Biochemist: The target is a bacterial (S)-ureidoglycine aminohydrolase cupin domain-containing protein: MHGKNLYSSNGGQVLSGIYEVTKGRFKVIYPFHEHATVLDGEVTISDEAGNSVTYGPGDSWFCHQGEVVTWDVKDHLRKTFFVVTVDRFVTVAAQPSEPSRYQIAG

The starting binder is a nanobody: EVQLVESGGGLVQAGGSLRLSCAASGFTSIYDEFGWYRQAPGKQRVVVASILFSGIRYYPDSVKGRFTISRDNAKNTVYLQMNSLKPEDTAVYYCAKGDYGDGGKFHWGQGTQVTVSS

Structural biologist: Every structure and binding outcome here is computed rather than measured.

Biochemist: Numbering sequentially along each chain, the first trial changes binder Ile56 to Ser in CDR2. The isoleucine rests against target Gly12, Gln13 and Thr85. What does that do to binding?

Structural biologist: It is predicted to impair binding, and no reliable pose emerges. The smaller side chain may give up packing that the starting design depends on. That design remains our reference, the best so far, on which each edit is made.

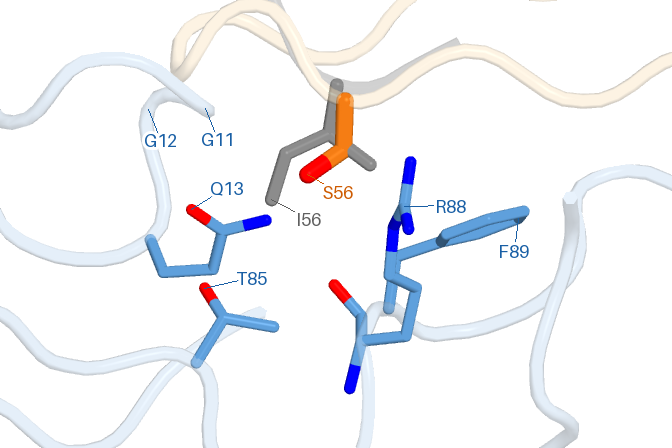
Ile56 to Ser overlaid on the reference pose, with the old side chain gray, the new one orange and target residues, including Gly12, Gln13 and Thr85, blue. Here and below, any dashes link polar atoms that lie close in one sampled model; the description keeps to bonds found in a majority of the models.

Biochemist: Suppose we change Tyr58 to Met in CDR2, where the tyrosine grazes target Thr91. Gain, loss or no real change?

Structural biologist: A predicted loss, with no dependable pose. So faint a contact does not explain it.

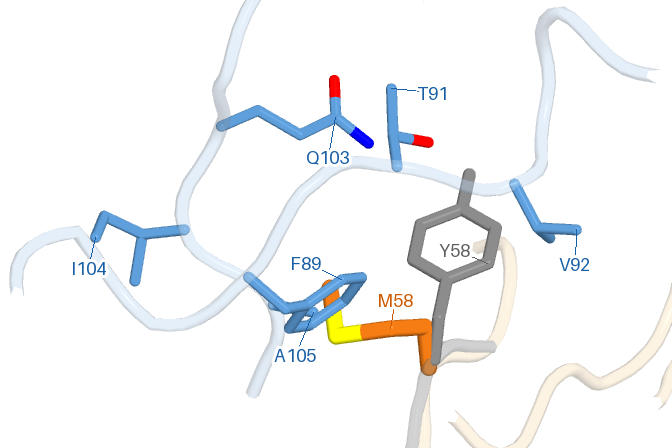
Tyr58 to Met on the reference pose, near target Phe89, Thr91 and Val92.

Biochemist: CDR2's Ser54 lies against target Gly12 and Leu15. Would Ser54 to Gly be worth keeping?

Structural biologist: No, modelled binding declines, and the binder's placement becomes uncertain. Glycine removes the side chain and may loosen the loop.

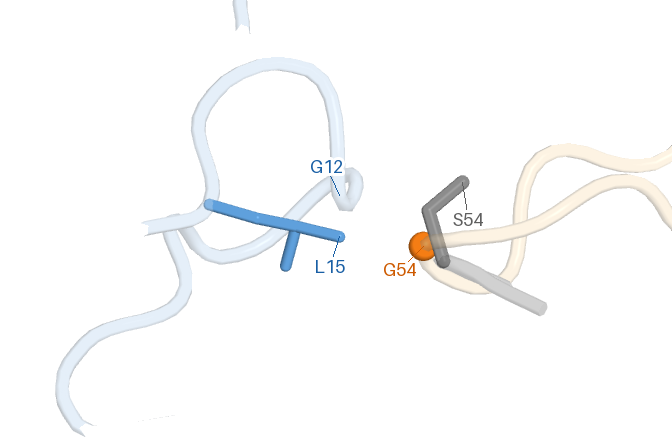
Ser54 to Gly on the reference pose, beside target Gly12 and Leu15.

Biochemist: CDR1's Tyr31 nestles among target Tyr19, Pro31, Phe32, Glu34 and Trp71, hydrogen bonding to Glu34 and Lys79. Does Tyr31 to Gln qualify as an improvement?

Structural biologist: It doesn't; predicted binding is about level. The binder adopts a different pose, with glutamine touching target Val68 and hydrogen bonding to the backbone of Gly66, so this says little about glutamine's fit in the original site.

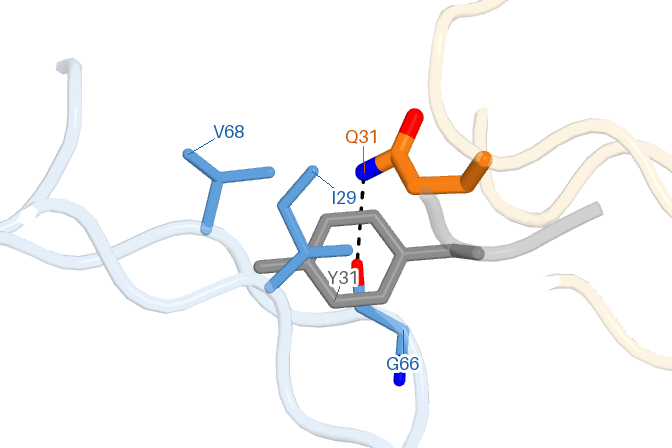
Tyr31 to Gln near target Gly66 and Val68, with the old binder laid onto the new pose.

Biochemist: CDR3's Gly104 brushes target Ile29. Which way does Gly104 to Met push binding?

Structural biologist: Downward, in the prediction, with no convincing pose. There may be too little room for a long side chain.

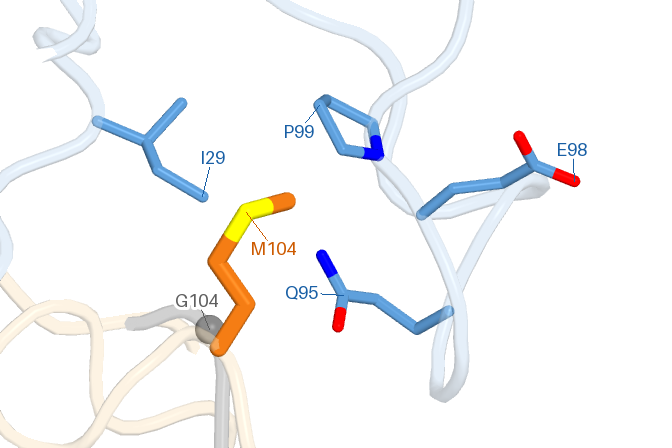
Gly104 to Met on the reference pose, near target Ile29 and Gln95.

Biochemist: Binder Tyr31 bonds to target Glu34 and Lys79 amid aromatic neighbours. What is the impact of Tyr31 to Phe?

Structural biologist: Computed binding strength decreases, and the pose is unreliable. Phenylalanine lacks only the hydroxyl, suggesting those hydrogen bonds help hold this arrangement.

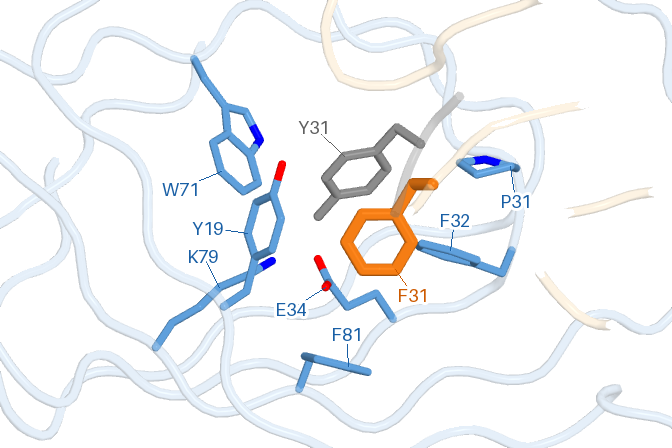
Tyr31 to Phe among target Tyr19, Glu34, Trp71 and Lys79.

Biochemist: What does Phe53 to His do? This CDR2 ring only just reaches target Asn5.

Structural biologist: It leaves predicted binding essentially unchanged. Histidine skims target Asn5 and Leu15, so probably neither ring contributes much.

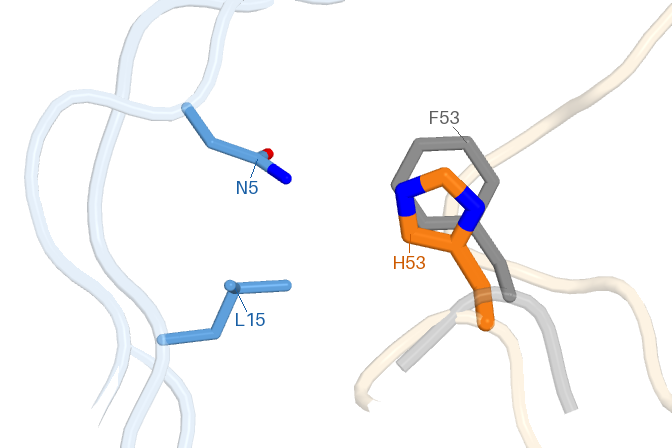
Phe53 to His beside target Asn5 and Leu15.

Biochemist: Take Gly104 to Val, at CDR3's light contact with target Ile29. Gain, loss or neither?

Structural biologist: A modelled loss, without a trustworthy pose. Branched valine may restrict a backbone shape that glycine allows.

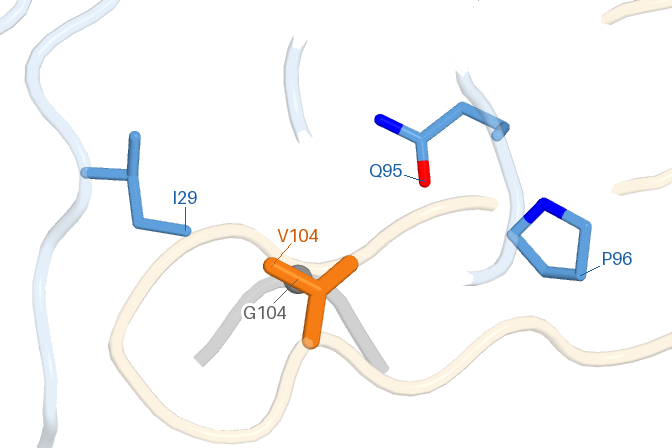
Gly104 to Val on the reference pose, near target Ile29, Gln95 and Pro96.

Biochemist: Would Gly104 to Phe, at that same spot beside target Ile29, be worth adopting?

Structural biologist: No, expected binding falls, and placement is again uncertain. Long, branched and aromatic replacements all lose, which suggests a need for glycine's smallness or flexibility.

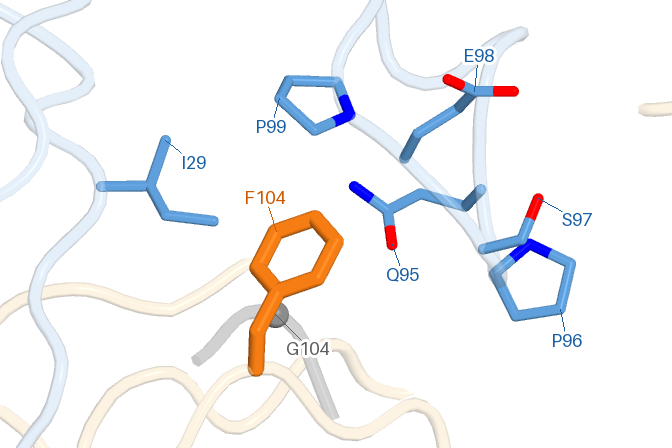
Gly104 to Phe on the reference pose, near target Ile29 and Gln95 through Pro99.

Biochemist: CDR3's Gly98 has no consistent contact with the target. If I can only afford improvements, does Gly98 to Ile qualify?

Structural biologist: It qualifies; predicted binding rises greatly, and this becomes the reference. Isoleucine makes no steady contact either, while target Pro31 now touches binder Tyr100 instead of Tyr31. The contacts don't explain so large a gain, though isoleucine might brace CDR3 from within.

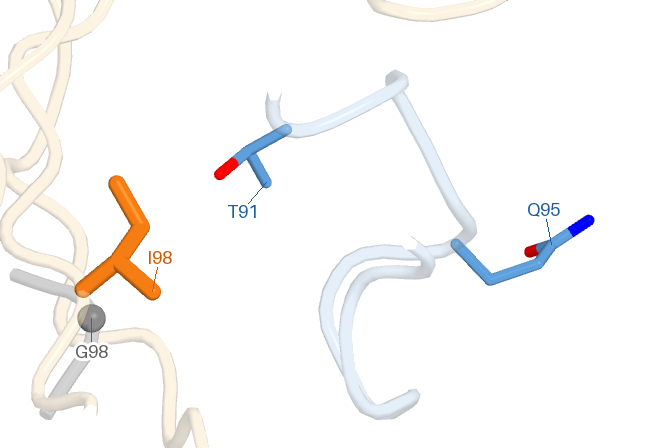
Gly98 to Ile, with target Thr91 and Gln95.

Biochemist: With Ile98 carried forward, where does Ile56 to Arg push binding? Ile56 still meets target Gly12, Gln13 and Thr85.

Structural biologist: Nowhere much, by prediction, so the reference stands. Arginine keeps only the Thr85 contact, suggesting that isoleucine's other packing is dispensable here.

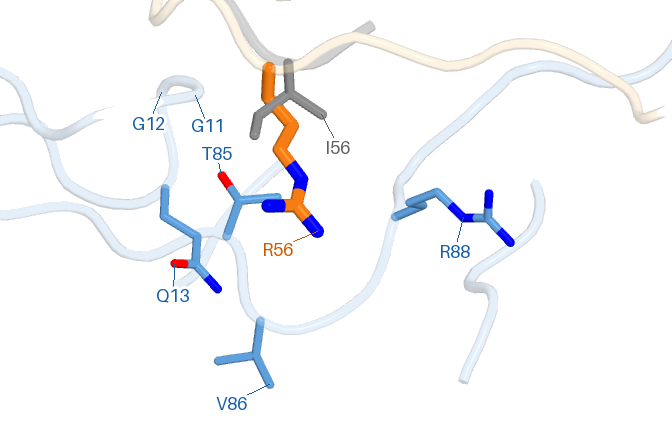
Ile56 to Arg near target Gly12, Gln13 and Thr85.

Biochemist: What is the impact of Ile56 to Ser on this reference, starting from those same contacts?

Structural biologist: Predicted binding strength increases, and Ser56 joins the reference. It touches target Gly12 and Thr85, and its backbone hydrogen bonds to Arg88. Binder Glu33 gains a salt bridge to that arginine, while framework Arg45 and Val47 pair backbones with target Ala94 and Val92. The same edit lost before Ile98 was present, so a small residue may allow closer seating only once CDR3 supports it.

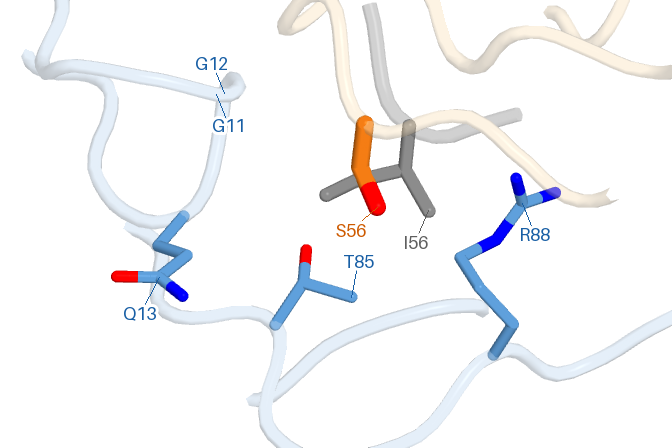
Ile56 to Ser beside target Gly12, Thr85 and Arg88.

Biochemist: CDR3's Gly101 lightly touches target Phe26, Lys27 and Val28. What does Gly101 to Leu do?

Structural biologist: It enhances modelled binding and is carried forward. Leucine packs against target Val28 and Trp71 and forms a backbone hydrogen bond with Lys27, although binder Ser56 loses touch with target Thr85. Covering that hydrophobic patch probably helps secure CDR3 along the target strand.

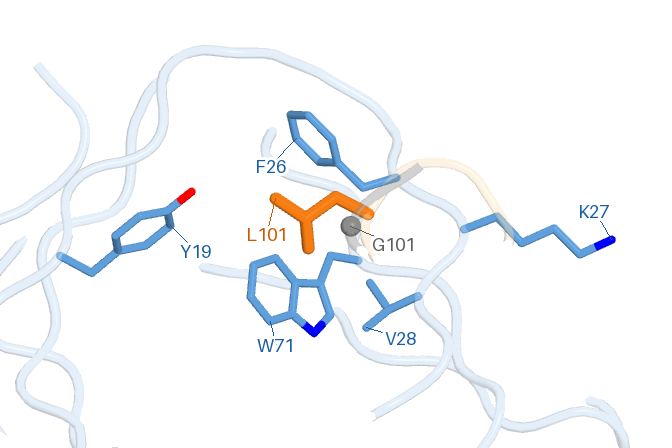
Gly101 to Leu near target Lys27, Val28 and Trp71.

Biochemist: Suppose we put Tyr31 to Phe into this reference. The tyrosine contacts target Tyr19, Phe32 and Trp71 and bonds to Glu34 and Lys79. Gain, loss or no change?

Structural biologist: A large predicted loss. Phenylalanine keeps the aromatic neighbours and adds target Val28, Tyr30 and Pro31, but the hydrogen bonds vanish, as does binder Glu33's salt bridge. Extra packing apparently cannot replace a hydroxyl that satisfies charged partners.

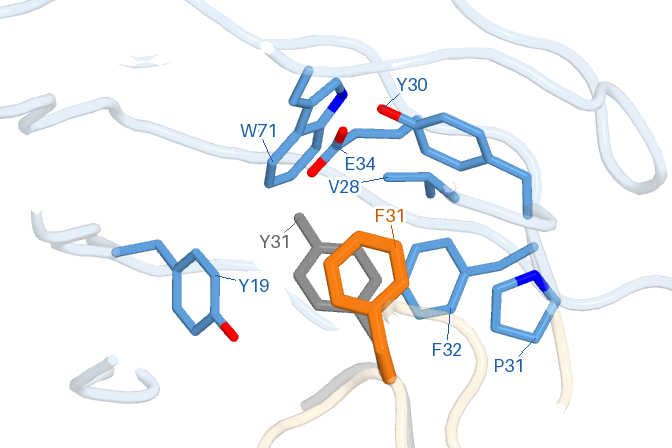
Tyr31 to Phe among target Tyr19, Phe32, Glu34 and Trp71.

Biochemist: Would Tyr31 to His be worth keeping in that same aromatic and charged site?

Structural biologist: No, computed binding declines steeply. Histidine retains only target Tyr19 and Phe32, and the framework's backbone bonds to target Val92 and Ala94 disappear. Although polar, it is probably too short to reach tyrosine's hydrogen bond partners.

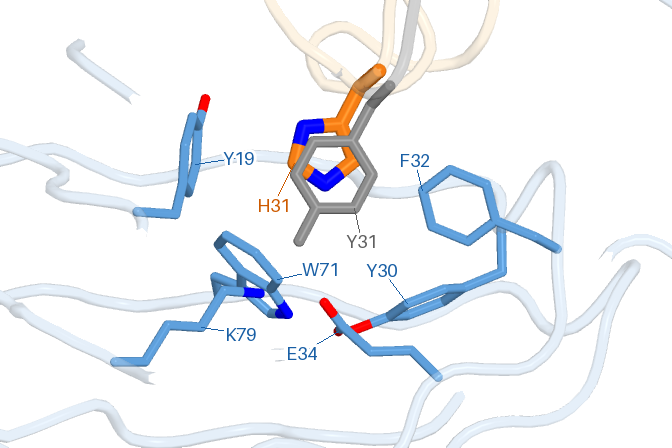
Tyr31 to His with target Tyr19, Phe32, Glu34 and Lys79.

Biochemist: Binder Ser56 sits against target Gly12, its backbone bonded to Arg88. Does Ser56 to Asp earn a place in my budget?

Structural biologist: It doesn't; predicted binding drops sharply. Aspartate touches only target Thr85, and the framework's backbone pairing is lost, though binder Tyr100 gains a hydrogen bond to target Thr91. The carboxylate forms no salt bridge with target Arg88 and may be costly to accommodate.

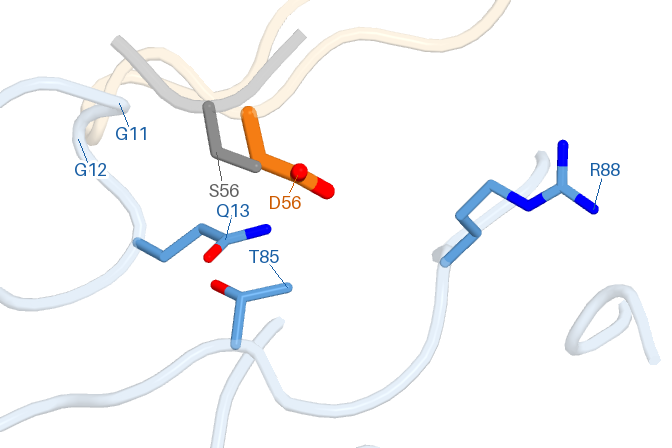
Ser56 to Asp near target Gly12, Thr85 and Arg88.

Biochemist: CDR2's Leu52 leans on target Arg88. In which direction does Leu52 to Tyr move binding?

Structural biologist: Downward, as modelled. Tyrosine keeps Arg88, reaches target Pro31, Phe32 and Thr85, and hydrogen bonds to Pro31's backbone. But framework Val46 and Val47 lose their packing against target Ala93 and Val90, so the larger ring may gain locally at the framework's expense.

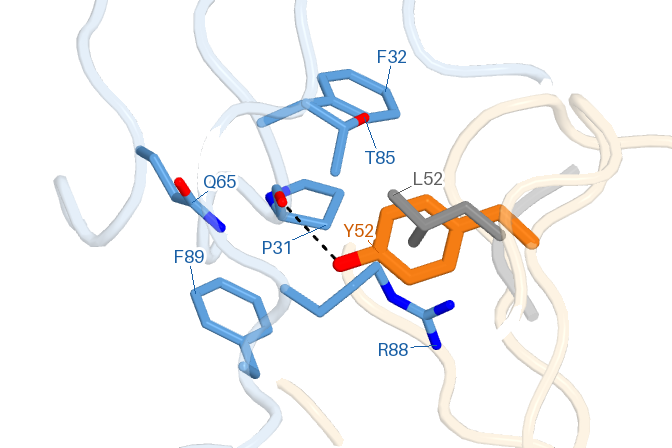
Leu52 to Tyr among target Pro31, Phe32, Thr85 and Arg88.

Biochemist: Binder Ser54 now hydrogen bonds with target Ser8 and Gly12 and touches Leu15. How does Ser54 to Tyr affect binding strength?

Structural biologist: Predicted strength decreases greatly, leaving no credible pose. Since glycine also lost, this spot seems to suit a small polar side chain.

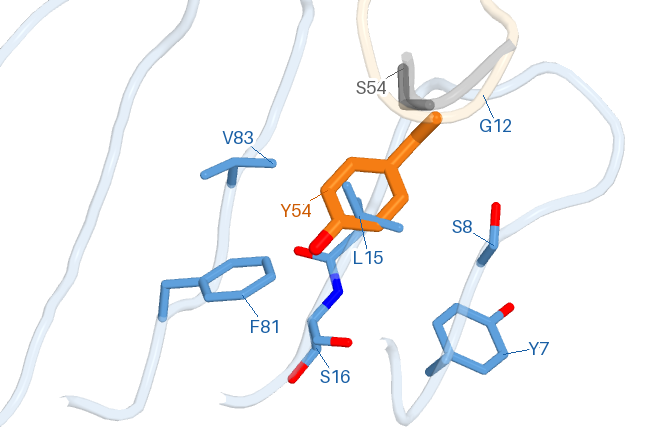
Ser54 to Tyr on the reference pose, near target Ser8, Gly12 and Leu15.

Biochemist: CDR1's Glu33 forms the salt bridge with target Arg88. What does Glu33 to Asp do?

Structural biologist: It severely impairs expected binding. Aspartate keeps the bridge and touches target Val90, but the pose shifts. Despite new CDR2 contacts, binder Ile30 and Tyr31 lose packing against target Leu15 and Glu34, and binder Tyr37 loses its bond to target Thr91. The shorter side chain may pull the binder out of position.

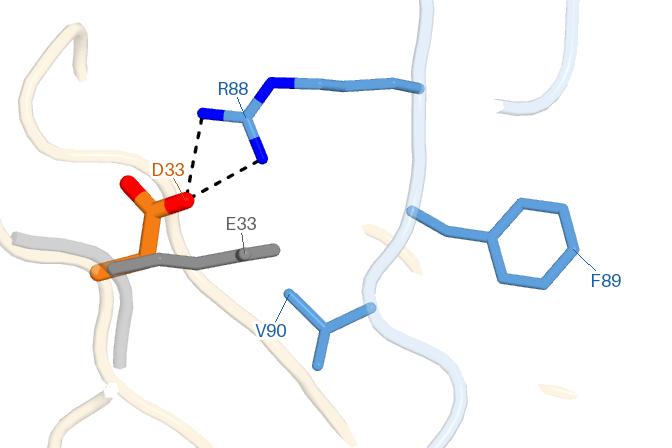
Glu33 to Asp beside target Arg88, Phe89 and Val90.

Biochemist: Which design ranks best overall?

Structural biologist: The one combining Gly98 to Ile, Ile56 to Ser and Gly101 to Leu. Its interface is confidently modelled, and it is predicted to bind far better than the start: EVQLVESGGGLVQAGGSLRLSCAASGFTSIYDEFGWYRQAPGKQRVVVASILFSGSRYYPDSVKGRFTISRDNAKNTVYLQMNSLKPEDTAVYYCAKIDYLDGGKFHWGQGTQVTVSS

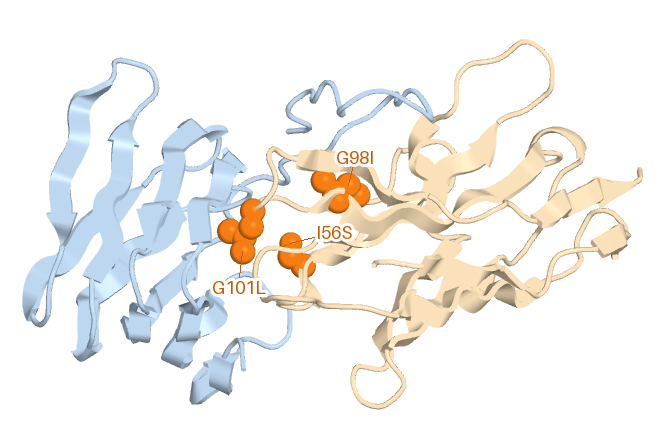
The final complex, with the target pale blue, the binder pale orange and the changed side chains of Ser56, Ile98 and Leu101 as orange spheres.

Biochemist: So what does this target want from a binder?

Structural biologist: In CDR1, the predictions favor Tyr31, with its ring among aromatics and its hydroxyl reaching target Glu34 and Lys79, and Glu33, long enough to meet target Arg88 without shifting the pose. In CDR2, they favor small polar Ser54 and Ser56 beside target Gly12, the latter only with Ile98 present, plus Leu52 and Tyr58 against target Arg88.

In CDR3, they favor Ile98, hydrophobic Leu101 over target Val28 and Trp71, and backbone pairing with target Lys27 and Ile29. The framework also pairs with target Val92 and Ala94, bonds that several poorer variants lose.

They argue against bulk at binder positions 52, 54 and 104, glycine at 54, methionine at 58, aspartate at 33 or 56, and other rings at 31. Extra local contacts are a poor trade when they unsettle the rest of the modelled interface.